# Fitting a minibinder to a Rid family hydrolase

This site on a Streptomyces Rid family hydrolase mixes aliphatic side chains with acidic residues and arginines. A binder has to cover the nonpolar surface without stripping water from charges it cannot pair. The candidate is a 94-residue minibinder. All structures and binding outcomes here are computed predictions, unsupported by experiment.

Target sequence: MRRVPAAVRSHGHLSIAGAVGRRADGTIPDDVEEQTEIAIVLIAEILRLEGFDLSALVDVTSYHVDIHRHLPGSSKIKARLINPLPPTWSLIGVSGLVNPGPLVEIRATAAYPDAA

Starting binder: NISPEEEDALDSLSSAFVSILERGWSLIDKEVETGNEAASQETKSFFKEQYDKFRSVLENSDLSEEEQKAVSRIINLLELLEVFRERDVAAARN

Modelled complex:
């Protein structure tokens, strides 16, 4: 079975695979705020390993199960963790994610800084 | 419908989460970069101190449901940071 890489560098960009809110013990919390928090931390960890932080994000798409119910919780966490120069961000409602349990999945692209 | 006291507590817990993440990453990077026992002990001491602190808060305080969730998120973050640390330290030893 082929594994999807967590991130791929190409042409001055880092493409980051979709992250879901899975705890260190493998459990997925019922709380969408915690799920969003974990997903963003996992993305930030990938960025850190590449020498970046969340400010390097240029484009983000997040996928939300039952979006009108759960988006307020995700938006609260997004506002808290994402810097004052946020990336472009599309928020898409979906009928389900590949596994039961996740309410949000976040994928992102970072760019290597031109001026820094 | 949260009280000002609960709102202040939740704001403090949110700030602690971010501070712990940033400090934890900084300590892991220092431990990996220097590879010495003093840096390793500093990182281990920080994680233990924060874990014990927030376990105590969870067990010994009269917390609202939202405060309990926020404290539990900090504890779960510390567990994630330990996974990050273990992976990074193992990679540097090779």
């Amino acid at each position: 079975m082929r594994r999807v890489p967590a991130a791929v560098r190409s042409h001055g960009h880092l493409s980051i695979a979709g992250a879901v809110g899975r705890r260190a013990d493998g459990t997925i919390p019922d709380d969408v705020e915690e799920q969003t928090e974990i997903a963003i931390v996992l993305i930030a960890e990938i960025l850190r390993l590449e020498g970046f932080d969340l400010s390097a994000l240029v484009d983000v798409t997040s996928y939300h199960v039952d979006i009108h119910r759960h988006l307020p919780g995700s938006s609260k966490i997004k506002a808290r963790l994402i810097n004052p120069l946020p990336p472009t961000w599309s928020l898409i409602g979906v009928s389900g994610l590949v596994n039961p349990g996740p309410l949000v999945e976040i994928r992102a692209t970072a760019a290597y800084p031109d001026a820094a | 419908n949260i009280s000002p006291e609960e709102e202040d507590a939740l704001d403090s817990l949110s700030s602690a989460f971010v501070s712990i993440l940033e400090r934890g990453w900084s300590l892991i990077d220092k431990e990996v970069e220097t590879g010495n026992e003093a840096a390793s002990q500093e990182t281990k001491s920080f994680f233990k101190e924060q874990y014990d602190k927030f376990r105590s808060v969870l067990e010994n305080s009269d917390l609202s449901e939202e405060e309990q969730k926020a404290v539990s998120r900090i504890i779960n973050l510390l567990e994630l940071l330990e996974v990050f640390r273990e992976r990074d330290v193992a990679a540097a030893r090779n």

The binder docks through helices 1 and 3, gathering Phe17, Leu21, Leu77 and Phe84 around target Val41. Each variant is built on the reference, the best design so far, and compared with it.

## Phe17His

Phe17His behaves in the prediction as a severely compromised binder. On helix 1, phenylalanine lies against target Glu37 and Val41. Histidine keeps Glu37 and hydrogen-bonds to it but loses Val41, suggesting that the polar bond cannot replace nonpolar cover.

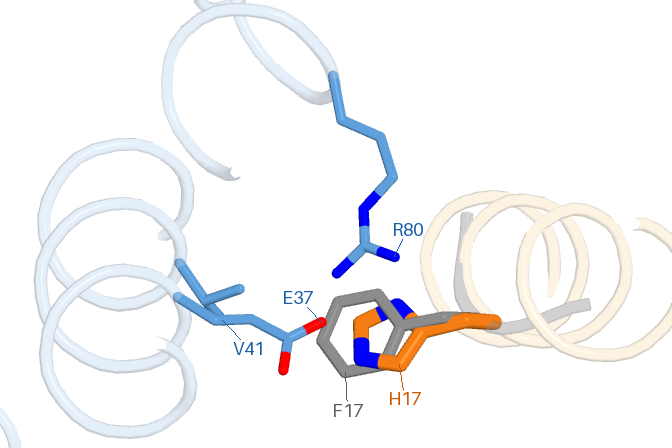
Phe17His, with the old side chain gray, the new one orange, and target Glu37, Val41 and Arg80 blue. The close-ups each come from a single predicted structure, whose polar contacts are dashed; the discussion ignores those that don't recur across predictions.

## Glu79Phe and Phe84Gln

Consider Glu79Phe with Phe84Gln: predicted affinity falls sharply. On helix 3, Glu79 only grazes target Ala24, whereas Phe84 covers target Val41, Leu42 and Glu45. No reliable pose emerges. Losing that ring is a plausible cause, though neither change is isolated.

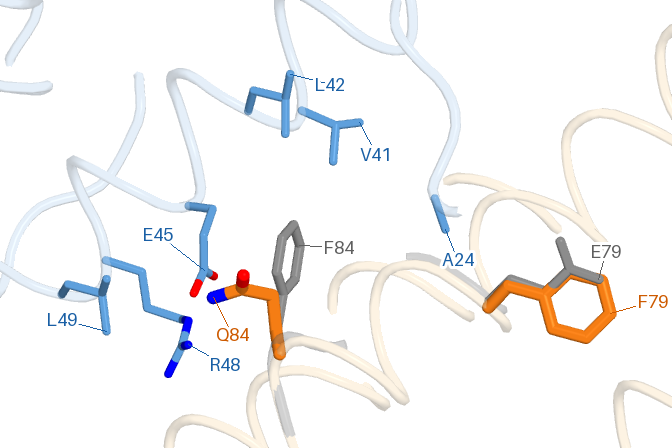
Phe84Gln and Glu79Phe overlaid on the reference pose, near target Ala24, Val41, Leu42 and Glu45.

## Arg73Met

After Arg73Met, the binder is predicted to hold the target more loosely than the reference does. Methionine preserves this helix 3 position's packing against target Glu33, Glu34 and Glu37, but forfeits the salt bridges to Asp31 and Glu33. Binder Lys69 takes over those partners, apparently without fully compensating.

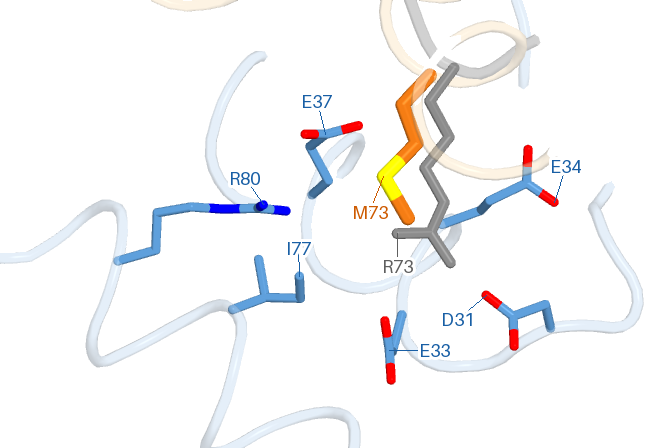
Arg73Met beside target Asp31, Glu33, Glu34 and Glu37.

## Leu80Ile

The Leu80Ile variant is expected to bind far worse. Leucine on helix 3 spans target Ala24 and Ile38, while isoleucine retains only Ile38. The two are similarly hydrophobic, so side-chain shape probably matters here.

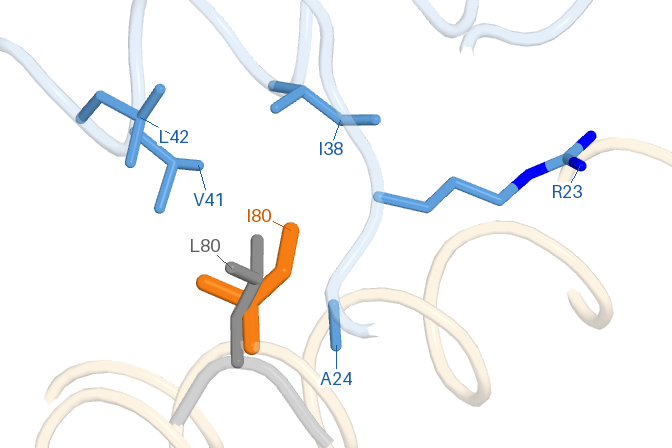
Leu80Ile beside target Ala24 and Ile38.

## Leu21Val and Leu80Ile

The computed affinity with Leu21Val and Leu80Ile trails the reference's by a wide margin. The binder cannot be placed confidently. Valine may fall short of target Val41, which Leu21 reaches, but Leu80Ile is already damaging alone.

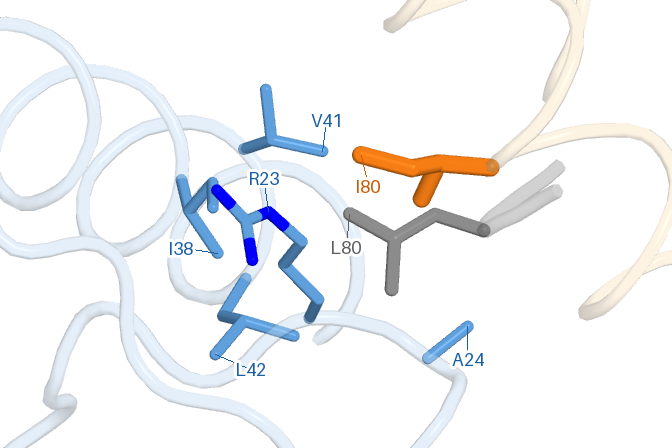
The Leu80Ile change of this pair, near target Ala24, Ile38 and Val41.

## Leu80Lys and Val83Glu

Think of Leu80Lys with Val83Glu as a major downgrade to predicted binding. Leu80 normally rests on target Ala24 and Ile38, and Val83 skims Ala24. Charges would presumably be costly to bury there, although no dependable pose shows this.

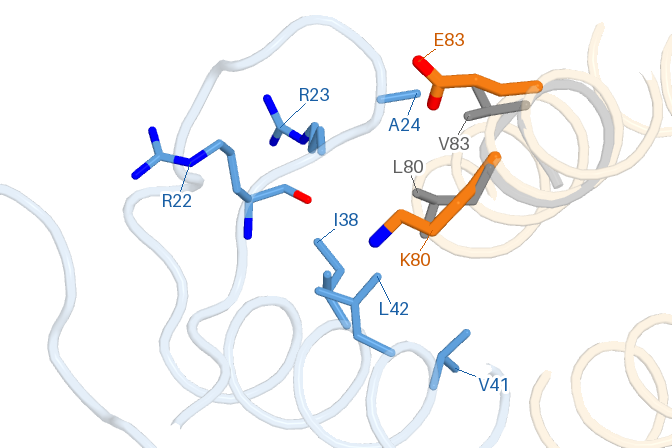
Leu80Lys and Val83Glu overlaid on the reference pose, near target Ala24 and Ile38.

## Lys69Val

Lys69Val is modelled as a much weaker binder. The helix 3 lysine only brushes target Asp31; valine finds no lasting contact, and the pose shifts. Losing a positive charge near acidic residues may matter, but so slight a contact hardly explains the drop.

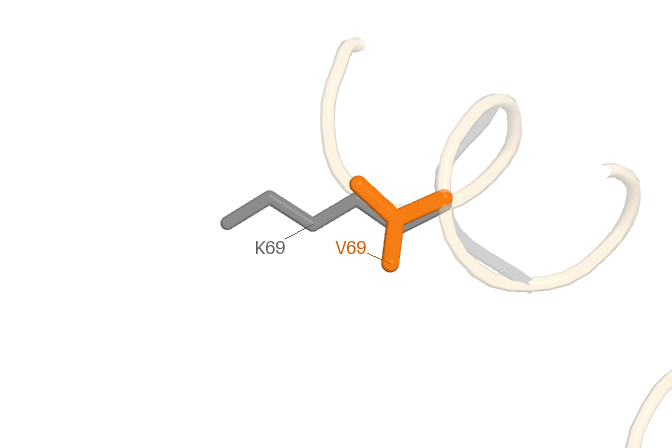
Lys69Val, with the old binder superimposed on the new pose.

## Trp25Gln

With Trp25Gln, predicted affinity is greatly lowered. The helix 1 tryptophan lies across target Ala44, Glu45 and Arg48 and hydrogen-bonds to Glu45. Glutamine could also donate a hydrogen bond, yet gives no convincing pose, pointing to a need for the broad ring.

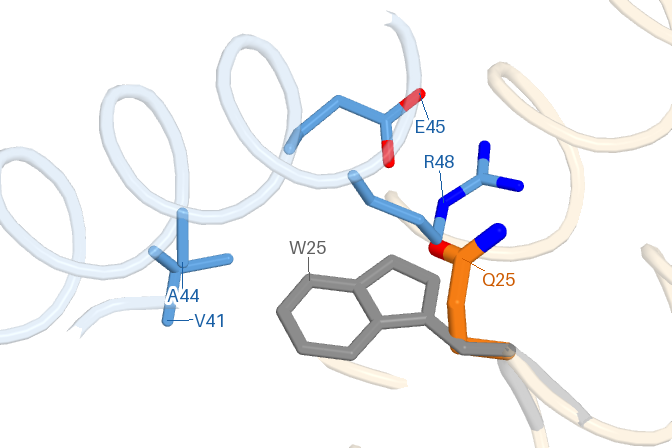
Trp25Gln overlaid on the reference pose, near target Ala44, Glu45 and Arg48.

## Arg73Ile

After Arg73Ile, the modelled grip is far looser. Docking becomes uncertain. Isoleucine cannot reproduce arginine's salt bridges to target Asp31 and Glu33, and its short, branched chain may also miss the packing that methionine preserves.

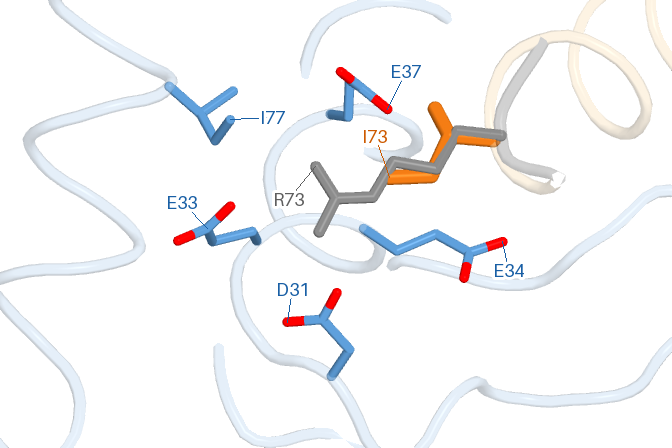
Arg73Ile overlaid on the reference pose, near target Asp31, Glu33 and Glu34.

## Asn76Leu and Phe84Leu

The variant with Asn76Leu and Phe84Leu is predicted to bind much worse. Binder Asn76 leans on target Arg23 and hydrogen-bonds to Glu34, a bond leucine cannot make. Shrinking Phe84 may uncover target Val41 and Leu42. There is no trustworthy pose, and either change could be responsible.

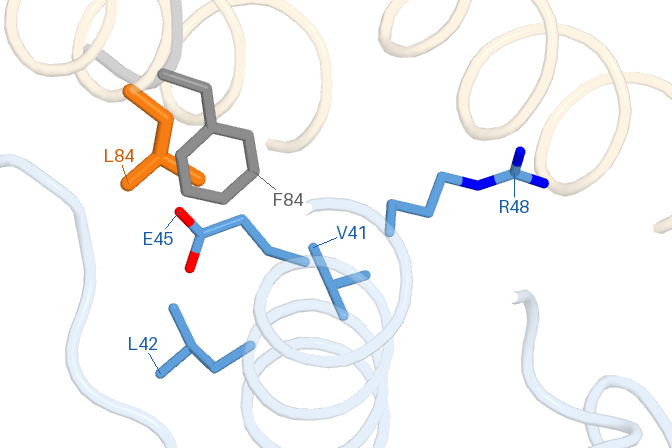
Phe84Leu near target Val41, Leu42 and Glu45.

## Asp29Asn and Glu79Thr

The predicted affinity conferred by Asp29Asn with Glu79Thr falls far below the reference's. The pair removes a helix 1 salt bridge to target Arg48 and an acid at the fringe of target Ala24. The binding geometry is unresolved, and the two effects cannot be separated.

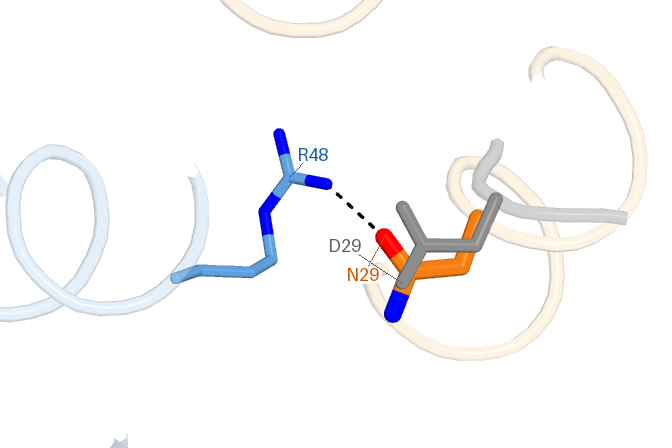
Asp29Asn beside target Arg48.

## Val18Tyr and Trp25Gln

Val18Tyr with Trp25Gln amounts to a steep downgrade in computed binding. On helix 1, Val18 scarcely reaches target Leu81. The larger tyrosine evidently fails to offset losing the tryptophan against target Ala44, Glu45 and Arg48, and again no pose is reliable.

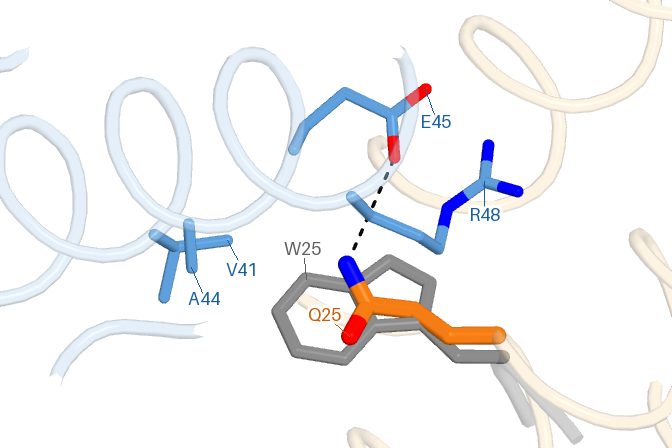
The Trp25Gln change of this pair, near target Ala44, Glu45 and Arg48.

## Trp25Phe and Asp29Asn

Trp25Phe with Asp29Asn behaves as an improved binder in the prediction and becomes the reference. Phenylalanine keeps the packing on target Ala44, Glu45 and Arg48, so tryptophan's hydrogen bond looks dispensable. Asn29 trades the salt bridge to target Arg48 for a hydrogen bond and packing. Neither change can be credited alone, but Asp29Asn is tolerable in this company.

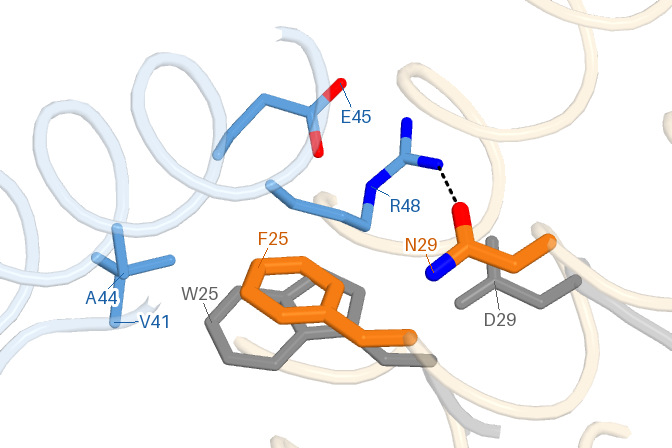
Trp25Phe and Asp29Asn beside target Ala44, Glu45 and Arg48.

## Phe25Lys

Consider Phe25Lys: relative to the new reference, expected affinity is drastically lowered. No clear pose remains. Lysine might pair with target Glu45, but it probably cannot replace the ring's packing and may repel target Arg48.

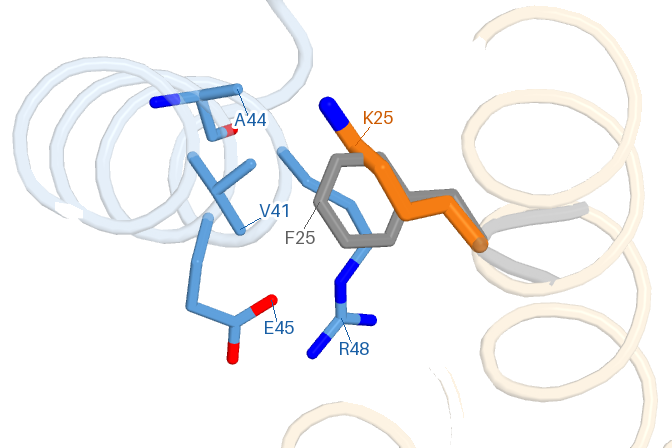
Phe25Lys overlaid on the reference pose, near target Ala44, Glu45 and Arg48.

## Ile28Glu and Lys69Asn

After Ile28Glu and Lys69Asn, the binder is predicted to hold on far more loosely. Ile28 and Lys69 make only glancing contact with target Arg48 and Asp31, respectively, which does little to explain why docking becomes unreliable. Lys69 is lost here as in Lys69Val, but either change could contribute.

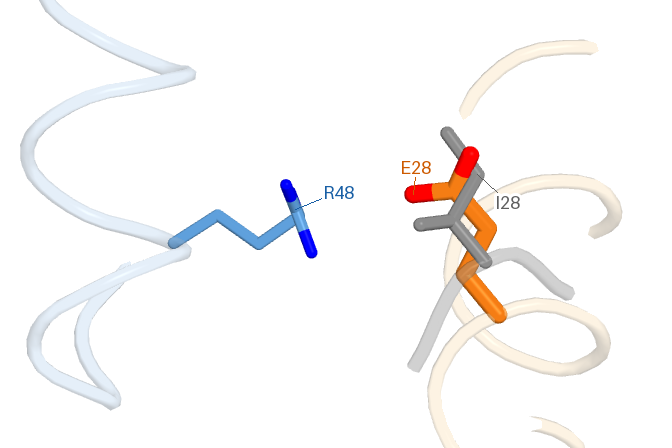
Ile28Glu overlaid on the reference pose, beside target Arg48.

## Glu79Asp and Leu80Asp

The variant with Glu79Asp and Leu80Asp binds far worse in the model. Asp79 loses its faint touch on target Ala24, while Asp80 gives up target Ile38 and only grazes Ala24. A short carboxylate seems poorly suited to that nonpolar patch, consistent with the other variants that replace Leu80.

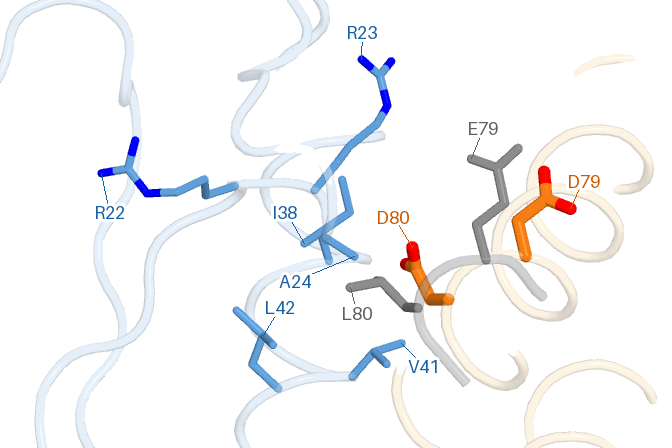
Leu80Asp and Glu79Asp near target Arg23, Ala24 and Ile38.

## Ile28Leu

The predicted affinity conferred by Ile28Leu exceeds the reference's, and the change is kept. On helix 1, isoleucine hardly reaches target Arg48, whereas leucine packs against it, probably because its branch lies farther from the backbone. Binder Ser14 also gains packing and a hydrogen bond with target Arg80.

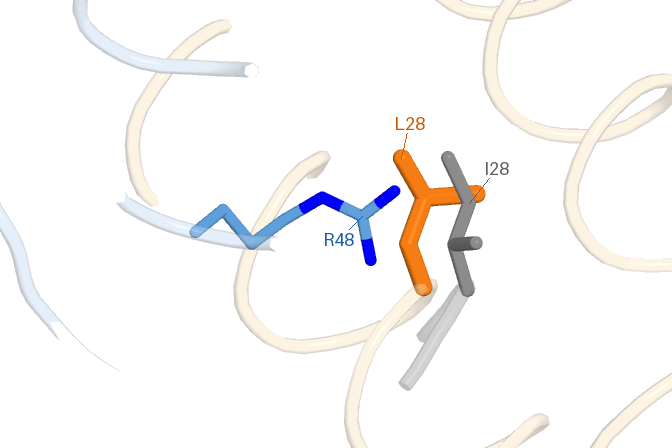
Ile28Leu beside target Arg48.

## What this target wants

The best design carries Trp25Phe, Ile28Leu and Asp29Asn. Its interface is confidently modelled, and it is predicted to bind far better than the starting binder.

Final binder: NISPEEEDALDSLSSAFVSILERGFSLLNKEVETGNEAASQETKSFFKEQYDKFRSVLENSDLSEEEQKAVSRIINLLELLEVFRERDVAAARN

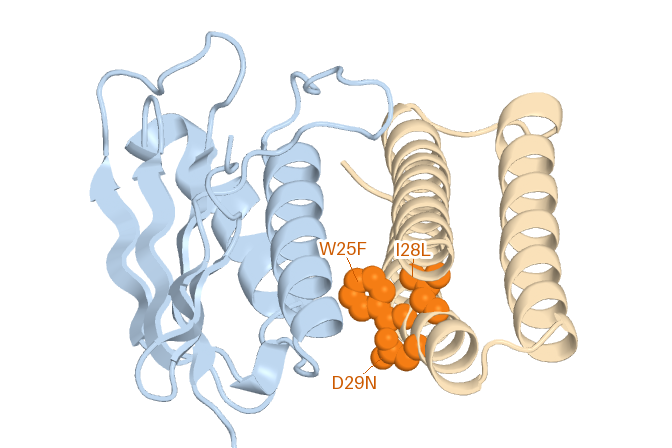
The final complex, with the target pale blue, the binder pale orange and the changed side chains as orange spheres.

The predictions favor a nonpolar core of binder Phe17, Leu21, Leu77 and Phe84 around target Val41, with leucine at binder position 80 spanning target Ala24 and Ile38. Toward target Arg48, they favor an aromatic ring at binder position 25 and leucine at 28, with Phe25 and Asn29 supported as a pair.

At the acidic edge, they favor keeping binder Arg73, which finally bridges to target Asp31, Glu33 and Glu37, and its neighbor Lys69. Binder Asn76 and Ser14 supply hydrogen bonds. The evidence for Leu21, Asn76 and Phe84 comes only from paired changes, and Ser14 and Leu77 are never varied.

The predictions disfavor polar or charged replacements in the nonpolar patch and the removal of positive charge beside the target's acidic cluster. They also distinguish leucine from isoleucine, preferring leucine at both binder positions 28 and 80.